Designing a minibinder against a bacterial DUF35 domain-containing protein

The target is a DUF35 domain-containing protein from bacteria: MSLPVVNYLKLPEGEDPYLEGHKCSNCGSIFLGERNVCSNCFSRDTIEAVKLSNTGKLYSYSIVFRSFPGIDVPYISAIVDLDGGGTVKGNLIDCEPDPEKIKFDMPVEVVFDDALGRKDKDGNSYISYFFKPIS

The starting binder is: GSNPTLYLVFYPGNRSFLESYENEEDLKKILESMSEEEREEFLEILEDMKEAESPSEASELAKEIAEEFEQVGVEYWSIRDGRVVIIITLL

Folding the sequences together gives this model.
């Protein structure tokens, strides 16, 4: 059995995985967390779940060269503006961890894969999402 | 939050517009985790980083700190206006 690493990653039976956003019908803002009041325009009961795009543009990033023991380094943490809305943080893979290779606004895609061998105590696998450059 | 953290903020290649933010108390705590020889090397790399000519040079020096000093976490951030932020945290 595969588990999502985060609540906004949905694993529907018989369908492809997707990221879920929560869109305000009054102002168009998209959030990852469930809510009844839009934190941008303060409308009530205007929030609806939506599937987020699997493509976007790199907004910002960091390269982590050392973290706590047991964490593989280096890795690139990215903030991505998804096409059609929603801003999501996740790791950028298949990209050299070099500022000369990582360009702001470069096109990226969302991919879903095993969470690098992570298991719960019962041996269930995890599914995560990642960003990859579109070449 | 409570781990000692050093922030270096600068524009690579612009020596006349160099700003760094250092919390002297946190720097002291990080240095206290090091031997005298490690302190000298660490401070030399920090000075070289402030003189970095490019983002790649700055990131390589950040990588060098991470490789040489297992007691610290190291993050490299690129800012859209051309600034670099190096975050060094005592683990």
């Amino acid at each position: 059995m595969s588990l999502p690493v985060v609540n906004y990653l949905k694993l529907p039976e018989g369908e492809d995985p997707y990221l879920e956003g929560h869109k305000c019908s009054n102002c168009g803002s998209i959030f990852l967390g469930e809510r009844n009041v839009c934190s941008n325009c303060f409308s009530r009961d205007t929030i609806e779940a939506v599937k987020l795009s699997n493509t976007g543009k790199l907004y910002s990033y960091s390269i982590v060269f050392r973290s706590f023991p047991g964490i593989d380094v280096p890795y690139i943490s990215a903030i991505v503006d998804l096409d059609g809305g929603g801003t999501v943080k996740g790791n950028l893979i298949d990209c050299e961890p070099d500022p000369e290779k990582i360009k702001f606004d470069m096109p990226v895609e969302v991919v879903f894969d095993d969470a690098l061998g992570r298991k719960d105590k019962d041996g269930n696998s995890y599914i995560s999402y990642f960003f990859k450059p579109i070449s | 939050g409570s781990n000692p953290t050093l922030y270096l903020v600068f524009y690579p290649g612009n020596r006349s517009f160099l700003e760094s933010y250092e919390n002297e108390e946190d720097l002291k705590k990080i240095l206290e985790s090091m031997s005298e020889e490690e302190r000298e090397e660490f401070l030399e790399i920090l000075e070289d980083m402030k003189e970095a000519e490019s983002p790649s040079e700055a990131s390589e020096l950040a990588k060098e700190i991470a490789e040489e000093f297992e007691q610290v976490g190291v993050e490299y951030w690129s800012i859209r206006d051309g600034r670099v932020v190096i975050i060094i945290t005592l683990l």

All structures and outcomes here are computed predictions rather than measurements, and real binding may differ.

1. The binder bearing Pro55Tyr is predicted to engage the target about as tightly as the starting design does. Pro55, in the binder's third helix, rests against the target's Pro99, and tyrosine does the same. The larger ring finds no additional partner, so the starting design remains the running best.

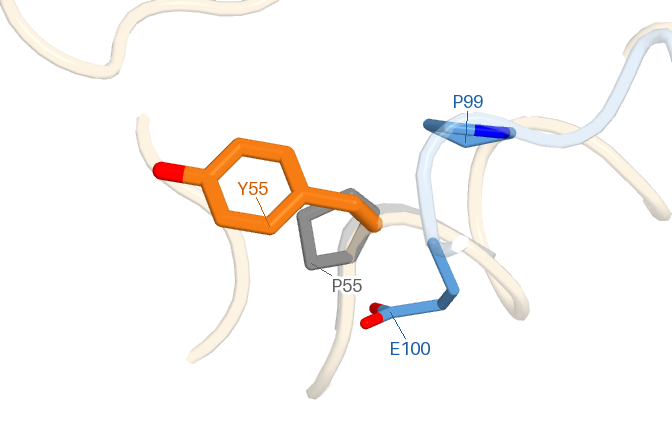
Pro55Tyr beside target Pro99 and Glu100, with the old side chain in gray, the new one in orange and target residues in blue. Only one of the repeated predictions is pictured each time, with dashes for its possible hydrogen bonds; the description keeps to bonds found in a majority of the models.

2. With Ser78Val in place, predicted binding falls sharply. Ser78, in the binder's third strand, lies against the target's Tyr61 and hydrogen bonds to it, whereas the valine variant cannot be placed reliably on the target. Valine removes the hydroxyl and branches right next to the backbone, a shape that may fit poorly beside the Tyr61 ring.

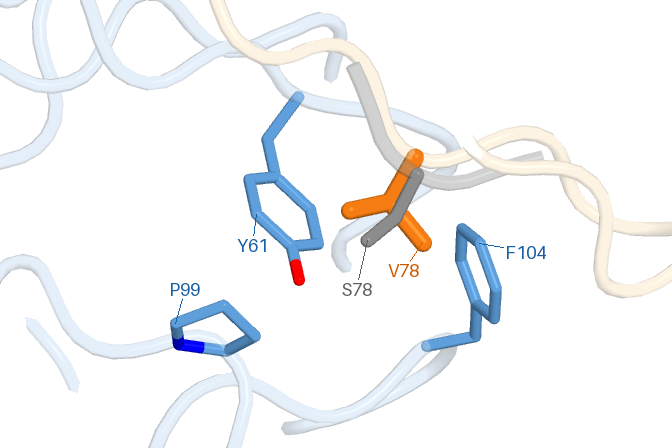
Ser78Val with target Tyr61, Pro99 and Phe104.

3. Bearing the Trp77Val substitution, the binder is predicted to bind the target more strongly. In the third strand, tryptophan touches the target's Tyr61 and Ser62. Valine keeps only the Ser62 contact, but the binder's Glu75 now also meets Ser62 and hydrogen bonds to it. Valine suits a strand, and its smaller size may let Glu75 settle closer. This variant becomes the running best.

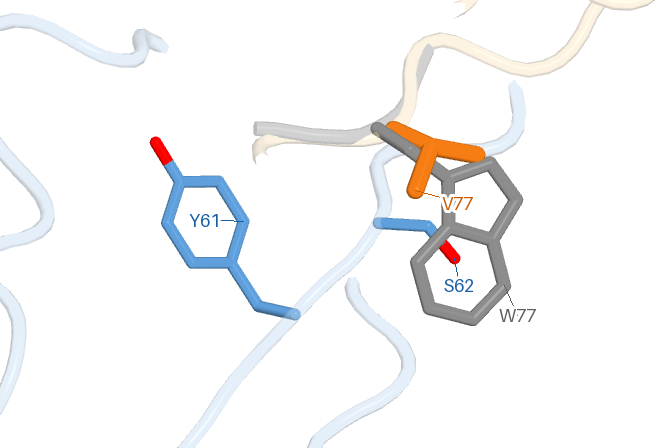
Trp77Val with target Tyr61 and Ser62.

4. The binder bearing Ser78Gln + Ile79Met + Arg80Ala is expected to engage the target far less tightly than the running best does. Beforehand, binder Ser78 hydrogen bonds to target Tyr61 through both backbone and side chain, and Ile79 grazes target Phe104. Arg80, in the following loop, bonds to the backbone of target Tyr59, lies against Tyr59 and Phe104, and forms a salt bridge with Asp105. The variant has no dependable bound arrangement. Alanine can replace neither arginine's reach nor its charge, a plausible cause, although the three mutations are not separated.

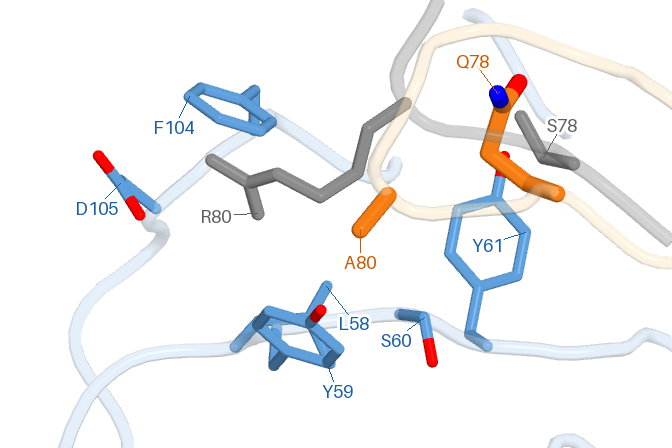
Arg80Ala and Ser78Gln with target Tyr59, Tyr61, Phe104 and Asp105.

5. With Ser56Asn + Ala66Leu + Val74Leu in place, computed binding drops steeply. In the running best's third helix, Ser56 hydrogen bonds to target Asp98 and touches Glu100, while Ala66 sits against target Phe65 and bonds through its backbone to Arg66. Val74, in the third strand, pairs with the backbone of target Phe65 and Arg66. After mutation, the binder's position becomes uncertain. The leucines may crowd the area around Phe65, but no single mutation can be blamed.

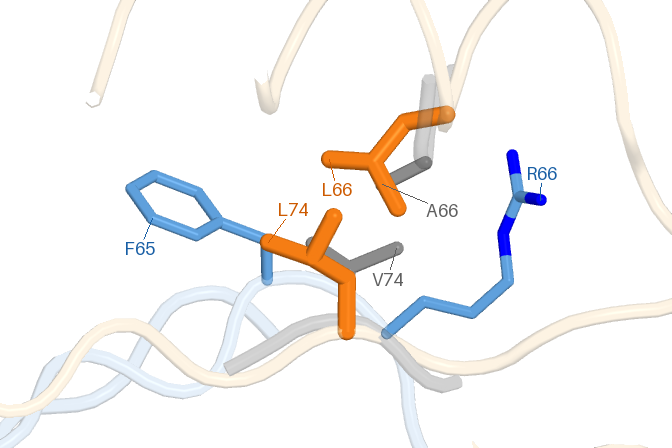
Val74Leu and Ala66Leu with target Phe65 and Arg66.

6. Bearing the Glu19Ile substitution, the binder is predicted to bind less strongly. Position 19 lies in its second strand, and neither side chain makes lasting contact with the target. The contacts do not explain the loss; exchanging a charge for a hydrophobic group may affect the binder's own fold.

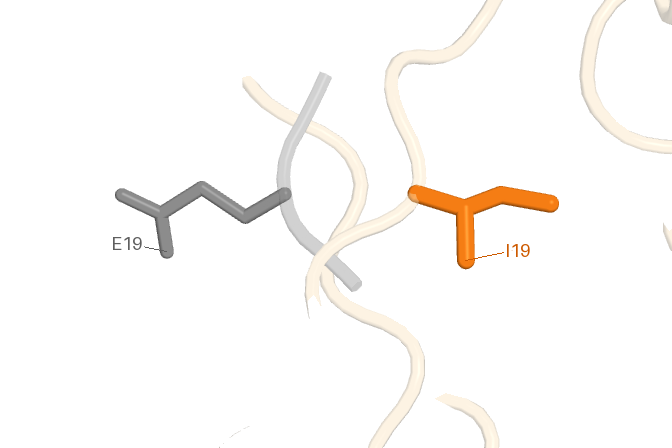
Glu19Ile, with the old binder laid onto the new pose and no target residue near enough to draw.

7. The binder bearing Pro55Ile is modelled as engaging the target much less tightly than the running best does. Isoleucine still touches target Pro99, but binder Ser56 loses its hydrogen bond to target Asp98, and binder Ser59 leaves target Phe65. Since tyrosine is tolerated here in the starting design, neither size nor the loss of proline is a sufficient explanation. Isoleucine's branching near the backbone may shift this end of the helix.

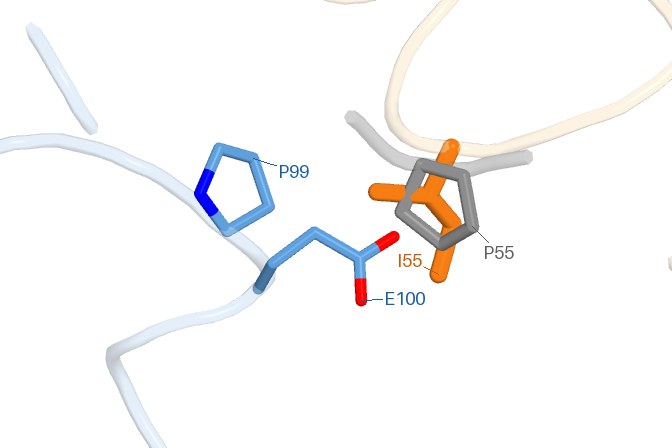
Pro55Ile with target Pro99 and Glu100.

8. With Glu67Pro in place, predicted binding falls a long way. Binder Glu67 only brushes target Arg66, yet the proline variant has no trustworthy placement. Proline lacks the backbone hydrogen that a helix needs for its internal bonding, so it probably distorts the third helix next to Ala66, which does contact the target.

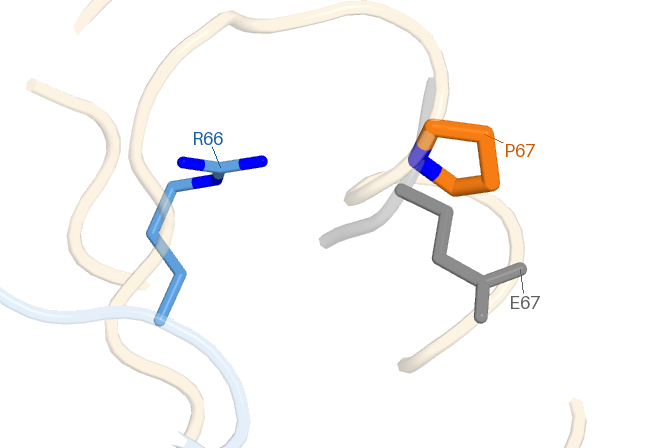
Glu67Pro near target Arg66, with the variant laid onto the earlier design's pose.

9. Bearing Val72Gln + Glu75Thr + Ile79Lys, the binder is expected to bind far less strongly. All three sites are in its third strand. Val72 and Ile79 scarcely reach target Arg66 and Phe104, respectively, whereas Glu75 lies against target Ser62 and Val64 and hydrogen bonds to Ser62. No reliable complex emerges for the variant. Threonine may be too short to stand in for Glu75, or the two new polar side chains may unsettle the strand; this variant cannot distinguish these causes.

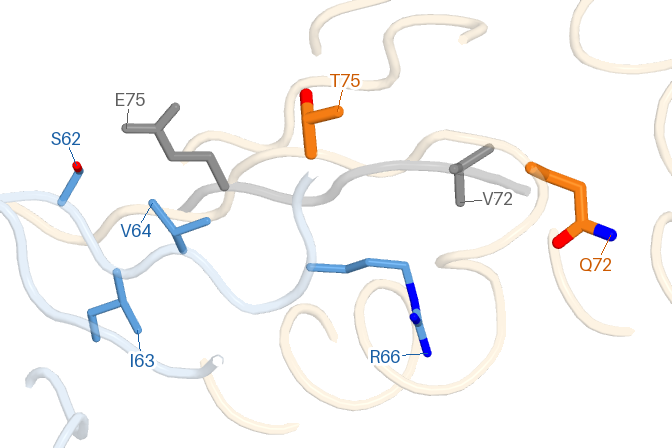
Glu75Thr and Val72Gln with target Ser62, Ile63, Val64 and Arg66, the variant laid onto the earlier design's pose.

10. The binder bearing Pro4Leu + Tyr76Leu + Ile79Leu is predicted to engage the target less tightly than the running best does. Tyr76, in the third strand, pairs with the backbone of target Ile63 and nestles among Ile63, Phe65 and Pro99. Leucine keeps all of this except Phe65, which binder Ser59 also loses, while binder Pro55 and Ser56 add contacts with target Glu100. Loop position 4 still has no steady partner, and position 79 still skims target Phe104. Losing the aromatic ring is a likely cause, though it is not tested alone.

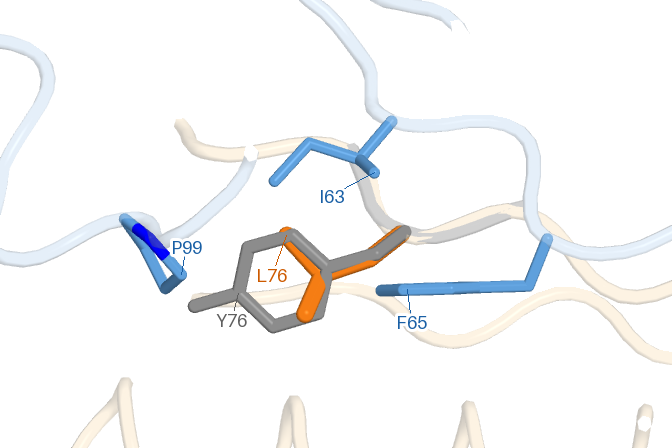
Tyr76Leu with target Ile63, Phe65 and Pro99.

11. With Tyr76Trp in place, modelled binding falls. Tryptophan retains the backbone pairing and the contacts with target Ile63, Phe65 and Pro99. However, binder Pro55 parts from target Pro99, and binder Ser56 no longer bonds to target Asp98. The double ring may wedge the helix away from this target loop.

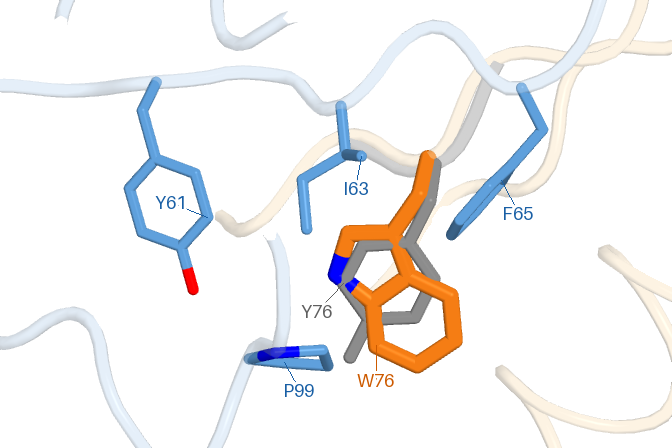
Tyr76Trp with target Tyr61, Ile63, Phe65 and Pro99.

12. Bearing Tyr76Phe + Ser78Leu + Ile79Phe, the binder is predicted to bind the target more strongly. Phe76 keeps the contacts of tyrosine, suggesting that the hydroxyl is dispensable. Leu78 gives up serine's hydrogen bonds to target Tyr61 but touches both Tyr61 and Phe104, a pair of rings well suited to a hydrophobic partner. Binder Phe79 remains at the fringe of target Phe104, and binder Arg80 gains a hydrogen bond to the backbone of target Leu58. The gain belongs to the set, and all three mutations join Trp77Val in the running best.

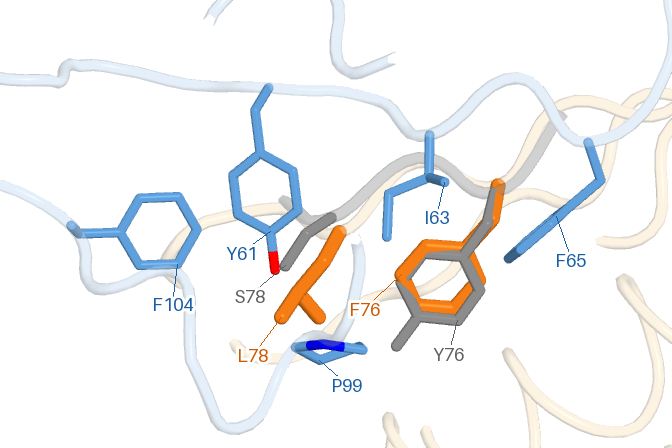
Tyr76Phe and Ser78Leu with target Tyr61, Ile63, Phe65, Pro99 and Phe104.

13. The binder bearing Ala66Leu + Glu67Asp + Val72Ala is computed to engage the target far less tightly than the running best does. Binder Leu66 keeps alanine's contacts and also presses on target Arg66, while Asp67 loses glutamate's faint touch there. The backbones of binder Ala72 and Phe69 gain hydrogen bonds to that arginine. Binder Val74 now reaches target Phe65, but binder Ala62 loses it. Added contacts thus need not mean a better fit. Leucine may lift the helix off Phe65, which would agree with variant 5, although neither variant isolates Ala66Leu.

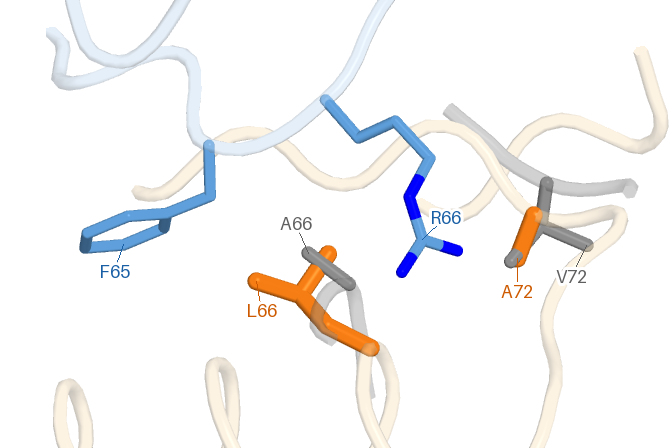
Ala66Leu and Val72Ala with target Phe65 and Arg66.

14. With Ser56Asn in place, predicted binding stays about level. In the current running best, Ser56 rests against target Glu100 without its earlier bond to Asp98, and asparagine makes the same contact. Either small polar residue seems acceptable, which hints that the leucines matter more in variant 5. The running best keeps serine.

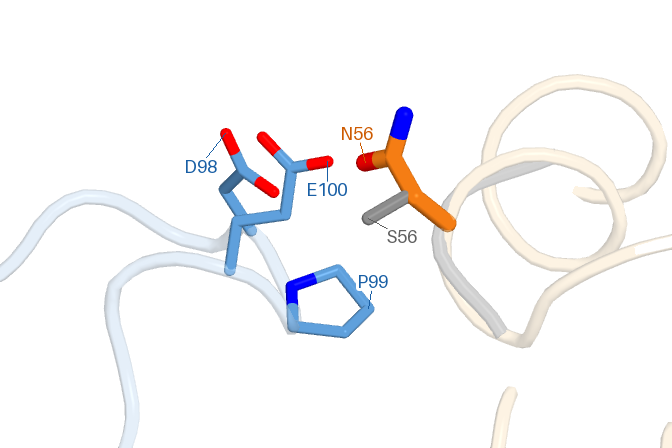
Ser56Asn with target Asp98, Pro99 and Glu100.

15. Bearing the Gly73Ala substitution, the binder is expected to bind with essentially unchanged strength. Gly73, in the third strand, just reaches target Arg66, and alanine lightly brushes both Arg66 and Ser67. Meanwhile, the binder's terminal Leu91 loses its contact with that arginine. The added methyl group brings no evident benefit, and glycine stays.

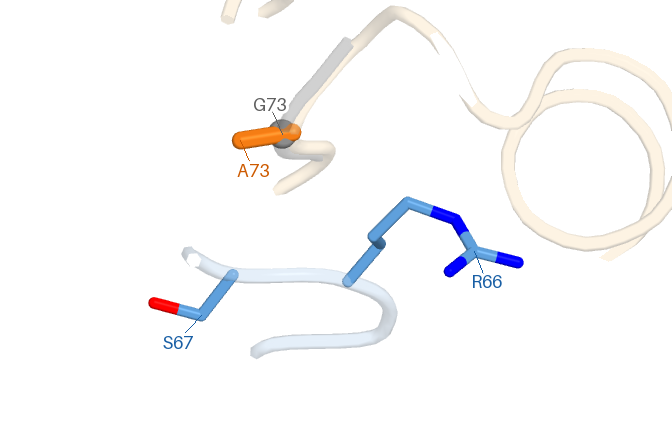
Gly73Ala with target Arg66 and Ser67.

16. The binder bearing Leu78Ser is predicted to engage the target less tightly than the running best does. Serine restores a backbone hydrogen bond with target Tyr61 and still touches that residue, but it cannot reach Phe104. This reversal isolates one mutation of variant 12 and supports keeping leucine. Spanning both rings appears to be worth more than the recovered bond. Leucine is longer than valine and branches farther out, which may explain the contrast with variant 2, though the neighbouring residues also differ.

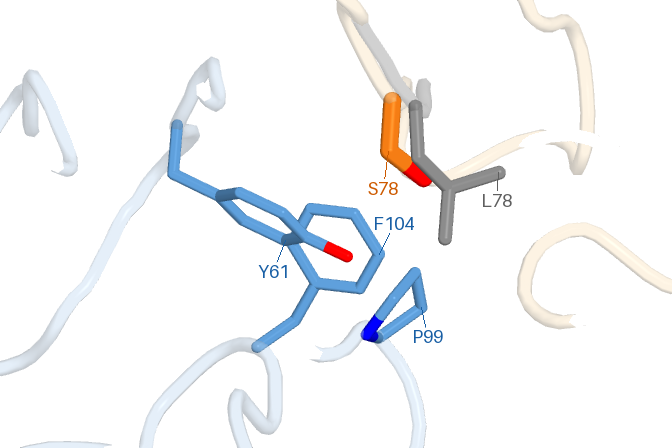
Leu78Ser with target Tyr61, Pro99 and Phe104.

17. With Ser59Tyr in place, computed binding falls sharply. Ser59, in the third helix, touches target Pro99. Tyrosine additionally reaches target Ile63 and Phe65 and hydrogen bonds to the backbone of Pro97. Elsewhere, binder Ser56 trades its packing against target Glu100 for a hydrogen bond, and target Phe65 gains binder Val74 but loses binder Ala62, as in variant 13. The ring probably makes room for itself by displacing the helix, and the mutation is not kept.

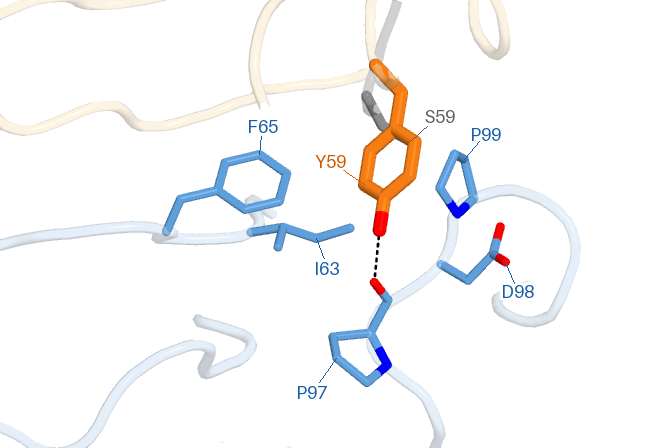
Ser59Tyr with target Ile63, Phe65, Pro97, Asp98 and Pro99.

The best design overall is variant 12, which carries Tyr76Phe + Trp77Val + Ser78Leu + Ile79Phe. Its interface is confidently modelled, and it is predicted to bind far better than the starting design.

Its sequence is: GSNPTLYLVFYPGNRSFLESYENEEDLKKILESMSEEEREEFLEILEDMKEAESPSEASELAKEIAEEFEQVGVEFVLFRDGRVVIIITLL

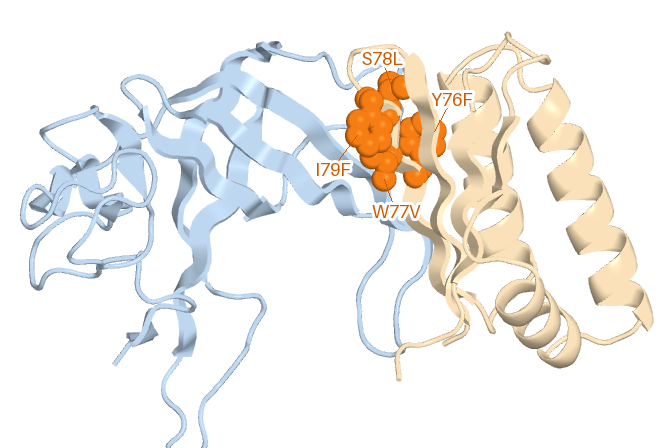
The final complex, with the target in pale blue, the binder in pale orange and the side chains that differ from the start as orange spheres.

The predictions favor a binder whose third strand pairs with the target's backbone, with binder positions 74 and 76 bonding to target Ile63, Phe65 and Arg66. At binder position 76 they prefer a single aromatic ring to leucine or tryptophan, and at 77 valine to tryptophan. At 78 they favor leucine, which spans target Tyr61 and Phe104. The favored design also keeps Glu75 against target Ser62 and Arg80 against target Tyr59, Phe104 and Asp105, although neither is tested alone. Its Phe79 hardly meets the target, so that residue's contribution is unknown.

In the binder's third helix, the predictions favor a close fit against target Phe65 and Pro99, with small side chains at 59 and probably 66, and with Ala62 still touching the target. Tyrosine at 55, asparagine at 56 and, in the strand, alanine at 73 are tolerated without gain. The changes to avoid in the binder are bulk at 59, proline at 67, isoleucine at 55, valine at 78 and, away from the interface, isoleucine at 19.